A nanobody against a TusA family sulfurtransferase

The starting design is a 118-residue nanobody that sits against the helices of a TusA family sulfurtransferase from Nitrososphaerota, with all three CDR loops in contact. Every structure and outcome here is computed, and none has been checked by experiment.

Target sequence: MSQGIQIPAGLLRRLEPNRYQLDLRGYTCPYPQLYTARALKEIEKDAILEILIDNPPSRETVPRTIRNNKQEYLGTETQGPGTWKILARKITD

Starting nanobody: QVQLQESGGGLVQAGGSLRLSCAASAASSGIDYMGWYRQAPGKERAAAAAAYDDGTIFAADSVKGRFTISRDNAKNTVYLQMNSLKPEDTAVYYCAAIDYDNDDRLYWGQGTQVTVSS

Residues are numbered sequentially, not by an antibody scheme. CDR1 and CDR2 lie along the target's Cys29, Pro30, Gln33, Thr61 and Arg64. CDR3 reaches across target Leu34, Ala37, Lys41 and Asn68 and touches the N-terminal tail. Each mutant is made from the best design so far, the current lead, and compared with it. Mutations are always in the binder.

1. Asp103Leu replaces a CDR3 aspartate that forms a salt bridge with target Lys41. The predicted effect on the binder's hold is a large tightening, and this mutant becomes the current lead. Leu103 packs on target Asn68 and Asn69. Neighbouring Asp104 gives up its hydrogen bond to Asn69, pairs with target Arg38 and Lys41, and bonds backbone to backbone with target Ile5. The leucine probably helps the whole loop settle.

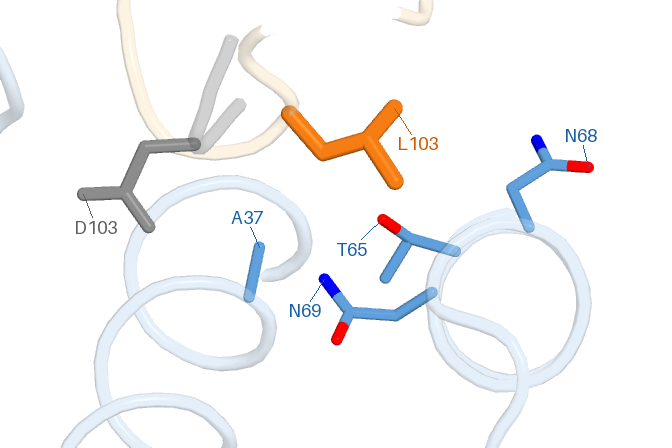
Asp103Leu near target Ala37, Thr65, Asn68 and Asn69, with the old side chain gray, the new one orange and target residues blue. Only one of the repeated predictions is pictured each time, with dashes for its possible hydrogen bonds; the discussion ignores those that don't recur across predictions.

2. Asp104Val/Leu106Gly alters the CDR3 aspartate paired with target Arg38 and Lys41, and a leucine resting on target Pro30 and Leu34. The swap is predicted to leave a far weaker binder. No reliable pose emerges, so there are no new contacts to read. Losing either the charge or the nonpolar bulk could be responsible.

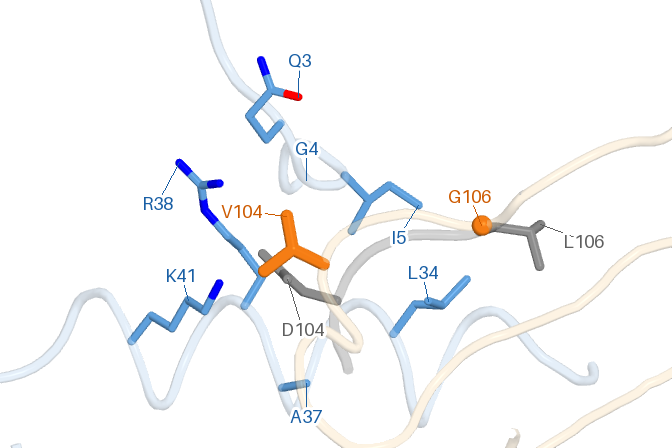
Asp104Val/Leu106Gly laid onto the earlier pose, near target Leu34, Arg38 and Lys41.

3. Asp104Leu changes that aspartate alone, where it lies against target Ala37, Arg38 and Lys41. The binder is expected to bind far less tightly. Leucine keeps the packing and the backbone bond to target Ile5 but cannot form salt bridges, which suggests that this basic patch needs a negative charge.

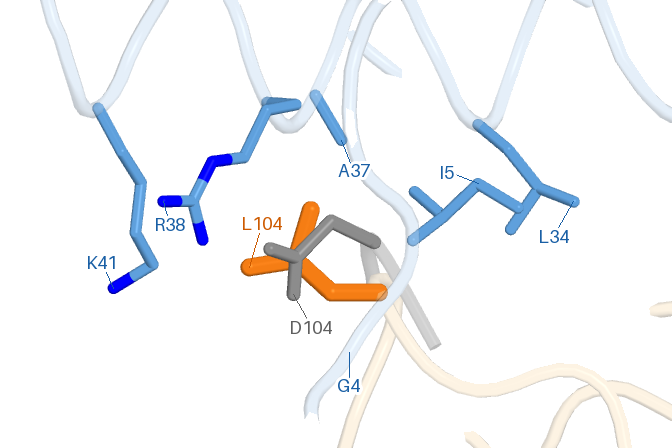
Asp104Leu beside target Ile5, Ala37, Arg38 and Lys41.

4. Consider Ile98Asn, at a CDR3 residue packed on target Gln33 and Leu34. It hurts predicted binding badly. Asparagine still touches Leu34 and now hydrogen bonds to Gln33, but that bond apparently cannot repay the cost of putting a polar group against a nonpolar surface.

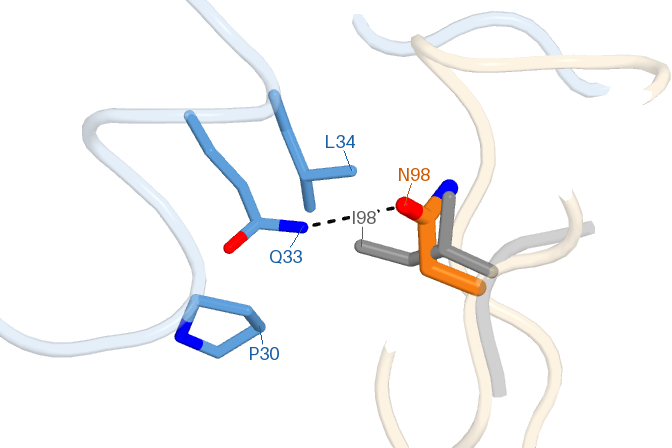
Ile98Asn beside target Pro30, Gln33 and Leu34.

5. Leu106Phe enlarges the side chain lying on target Pro30 and Leu34. The modelled hold becomes much looser. The ring keeps those contacts and adds target Tyr31, while binder Thr56 loses its hydrogen bond to target Arg64. The contacts do not clearly explain so large a drop.

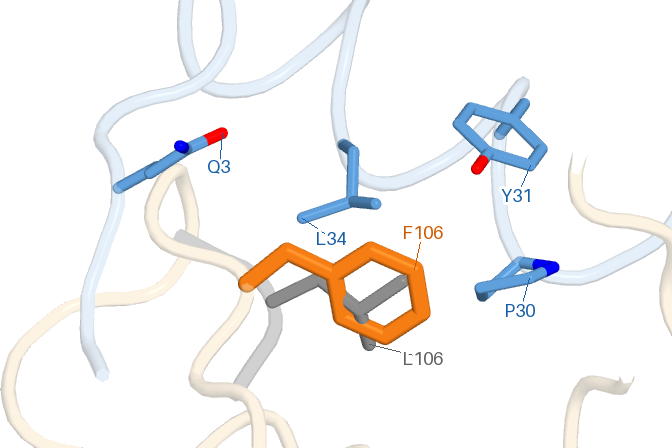
Leu106Phe beside target Pro30, Tyr31 and Leu34.

6. Asp54Thr/Thr56Ile changes two CDR2 residues that meet target Arg64, through a salt bridge and a hydrogen bond respectively. Swapping them in gives a stronger predicted binder, now the current lead. Thr54 packs on Arg64 and Ile56 on target Glu60. Arg64 gains salt bridges to binder Asp32 and Asp53 and a hydrogen bond to binder Tyr100. It may be better served by these partners, though neither mutation can be credited alone.

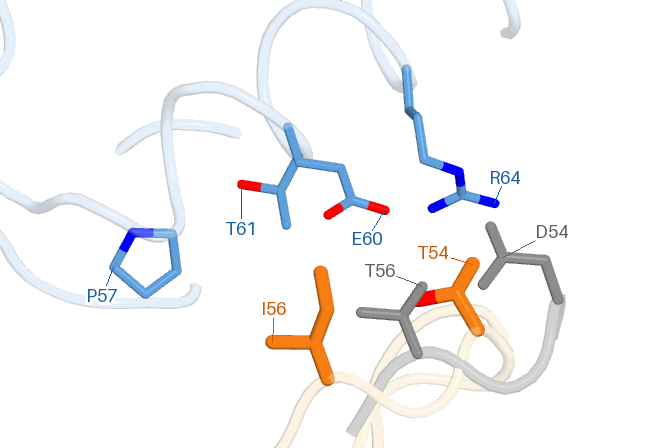
Asp54Thr/Thr56Ile near target Pro57, Glu60, Thr61 and Arg64.

7. Asp104Leu/Arg105Lys replaces the partner of target Arg38 and Lys41, along with an arginine resting on target Gln3. With these, the binder is expected to bind much less tightly. The salt bridges vanish, and Lys105 only grazes target Leu34. Mutant 3 suggests that Asp104Leu is enough to account for the loss.

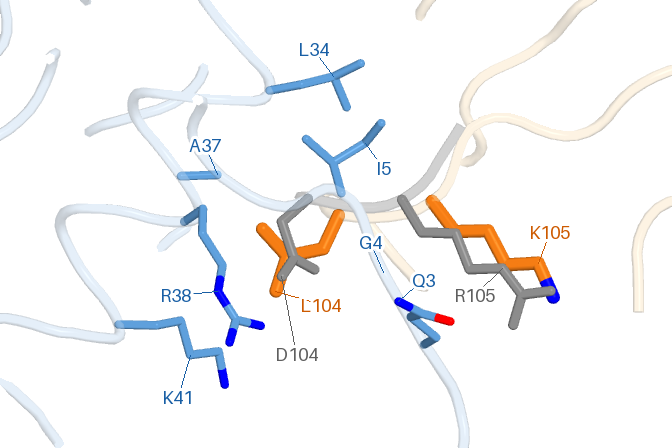
Asp104Leu/Arg105Lys near target Gln3, Leu34, Arg38 and Lys41.

8. Take Asp32Glu/Arg105Tyr. In CDR1, Asp32 bonds to target Gln33 and Arg64, while Arg105 lies on target Gln3. Predicted binding barely changes, and the current lead stays. Glu32 preserves the aspartate's bonds and Tyr105 adds target Gly4, but binder Thr54 and Tyr100 lose some packing. The mutations may each be neutral, or they may cancel.

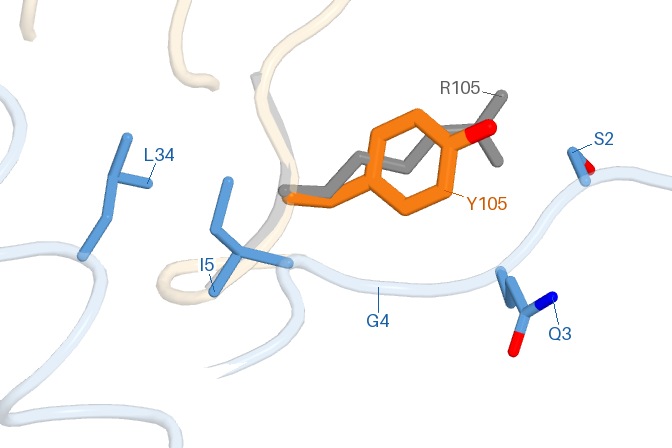
Arg105Tyr beside target Ser2, Gln3 and Gly4.

9. Ile98Met/Tyr100Asp changes the isoleucine on target Pro30, Gln33 and Leu34, and a CDR3 tyrosine that bonds to target Arg64 and packs on target Asn68. The computed hold is far looser. The mutant finds no dependable pose, leaving no contacts to show which mutation is responsible.

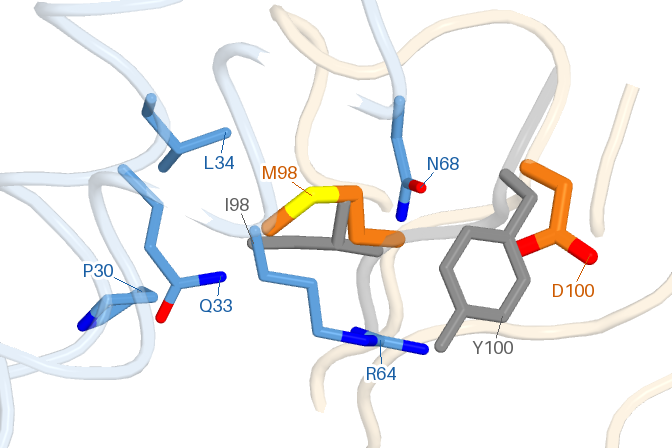
Ile98Met/Tyr100Asp near target Pro30, Gln33, Leu34, Arg64 and Asn68.

10. Tyr33Trp/Tyr52Asp replaces a CDR1 ring on target Pro30 and a CDR2 ring that touches target Cys29 and Thr61 and bonds to target Gln33. The exchange is predicted to leave a much weaker binder. Trp33 stays on Pro30, while Asp52 trades the tyrosine's contacts for a salt bridge to target Arg64. Lost packing at 52 is a plausible cause, although the bulkier tryptophan may contribute.

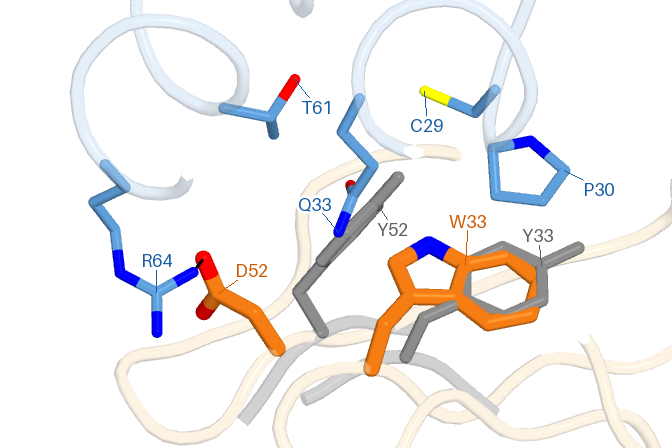
Tyr33Trp/Tyr52Asp near target Cys29, Pro30, Gln33, Thr61 and Arg64.

11. Ile98Glu puts a charge where isoleucine packs on target Pro30, Gln33 and Leu34. The binder is expected to bind far less tightly. Glu98 still touches Leu34 and hydrogen bonds to Gln33, while binder Asp32 and Tyr52 lose their bonds to that glutamine. As with asparagine, a polar group seems poorly suited here.

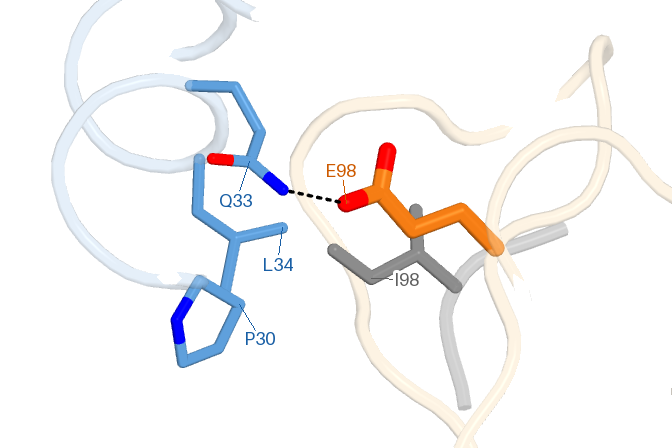
Ile98Glu beside target Pro30, Gln33 and Leu34.

12. Now for Ile56Leu/Ile98Met, which changes the isoleucine on target Glu60 and the one on target Pro30, Gln33 and Leu34. It greatly harms predicted binding. Leu56 shifts to target Pro57, and Met98 keeps only Gln33 and Leu34. Methionine is nonpolar too, so isoleucine's branched shape may matter at 98, but Ile56Leu could share the blame.

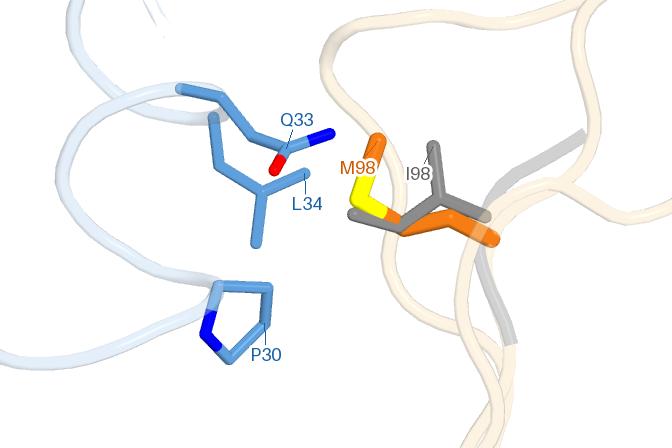
Ile98Met beside target Pro30, Gln33 and Leu34.

13. Tyr100Leu/Arg105Tyr changes the tyrosine touching target Arg64 and Asn68 and the arginine on target Gln3. The predicted hold is tighter, and this becomes the current lead. Leu100 only brushes Asn68, while Tyr105 spreads over target Ser2, Gln3 and Gly4. Binder Ile57 reaches target Thr61, and Ile98 lets go of target Pro30. Covering the tail may help, but Arg105Tyr brought no net gain in mutant 8, so the credit stays with the pair.

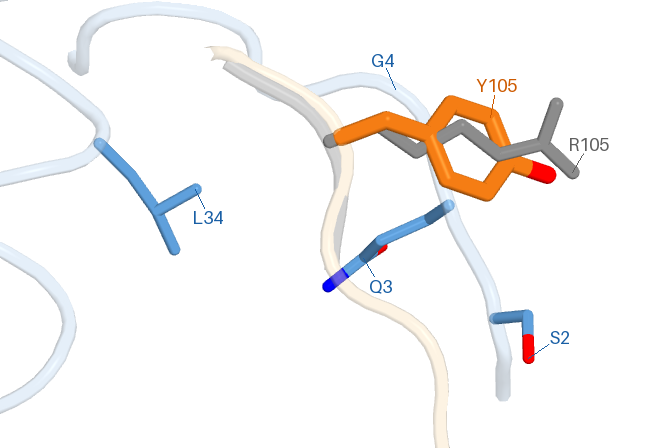
Arg105Tyr against target Ser2, Gln3 and Gly4.

14. Asp104Gln/Leu106Ile alters the aspartate paired with target Arg38 and Lys41, and the leucine now covering target Pro30, Tyr31 and Leu34. Swapping these in leaves a far weaker predicted binder. Backbone bonds to the target's tail survive, but neutral Gln104 forms no salt bridges and Ile106 packs only on Leu34. Either loss could matter.

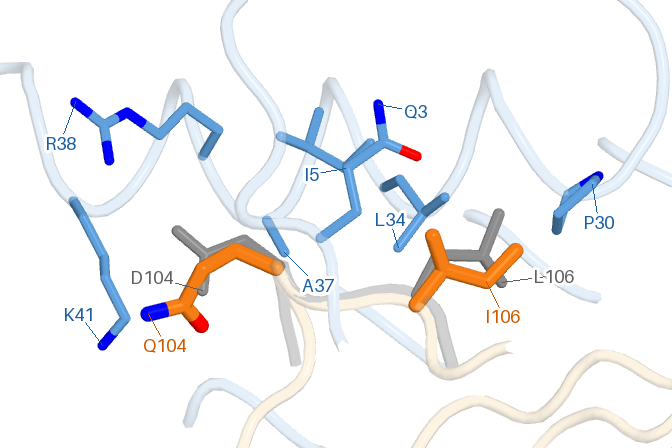
Asp104Gln/Leu106Ile near target Pro30, Leu34, Arg38 and Lys41.

15. Tyr33Ser/Asp104Tyr replaces the ring on target Cys29 and Pro30 and the acid facing target Arg38 and Lys41. With this pair, binding is expected to be much less tight. No convincing pose is found. That fits the other mutants lacking a charge at 104, though shrinking residue 33 may also cost packing.

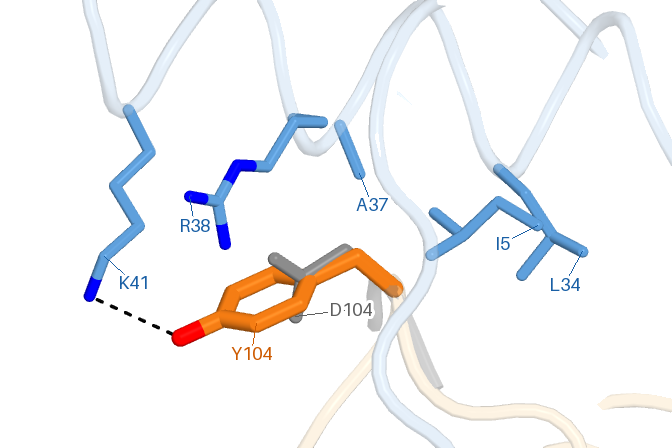
Asp104Tyr near target Ala37, Arg38 and Lys41.

16. Consider Phe58Tyr/Tyr105Lys, at a CDR2 ring on target Cys29 and the tyrosine lying along target Ser2, Gln3 and Gly4. It hurts predicted binding. Tyr58 has no lasting target contact, Lys105 only skims the tail and target Leu34, and binder Tyr33 also leaves Cys29. Thinner packing at both sites is the likely reason.

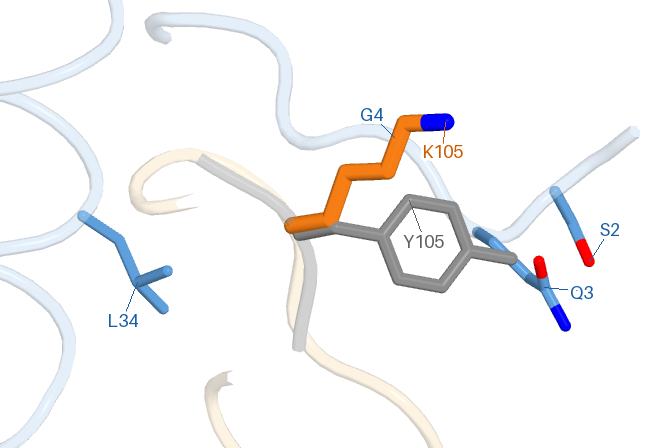
Tyr105Lys near target Ser2, Gln3, Gly4 and Leu34.

The best design overall is mutant 13, which carries Asp54Thr/Thr56Ile/Tyr100Leu/Asp103Leu/Arg105Tyr. It is predicted to bind far better than the starting design, with a confidently modelled interface.

Final nanobody: QVQLQESGGGLVQAGGSLRLSCAASAASSGIDYMGWYRQAPGKERAAAAAAYDTGIIFAADSVKGRFTISRDNAKNTVYLQMNSLKPEDTAVYYCAAIDLDNLDYLYWGQGTQVTVSS

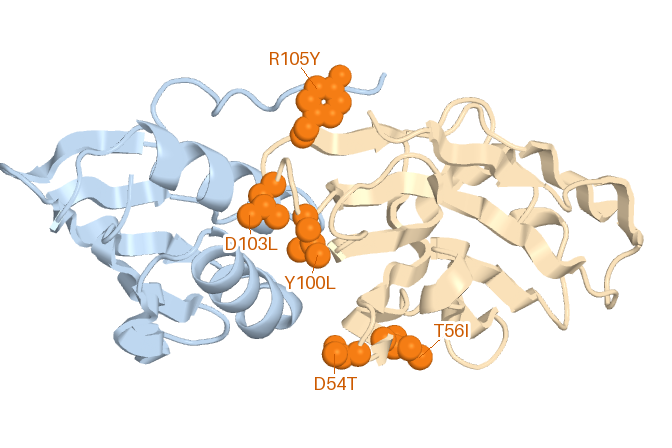
The final complex, with the target pale blue, the binder pale orange and the side chains that differ from the start as orange spheres.

For this target, the predictions favor a binder that combines well-placed acids with closely fitted nonpolar side chains. Aspartate at 104 faces target Arg38 and Lys41, with leucine at 103 beside it on target Asn68 and Asn69. Ile98 and Leu106 cover the patch around target Leu34, and Tyr33, Tyr37, Tyr52 and Phe58 pack around target Cys29, Pro30 and Gln33. Acids at 32 and 53 meet target Arg64, and glutamate appears tolerated at 32. Tyr105 and the CDR3 backbone hold the target's N-terminal tail. Thr54, Ile56 and Leu100 arrive in favorable pairs but make little direct contact in the final model.

The predictions argue against removing the charge at 104, putting polar side chains at 98, or enlarging 106 to phenylalanine. Paired mutations also suggest caution with methionine at 98, lysine at 105 and changes to the rings at 33, 52 and 58. An added hydrogen bond or salt bridge is not in itself a predicted gain when it comes at the expense of good packing.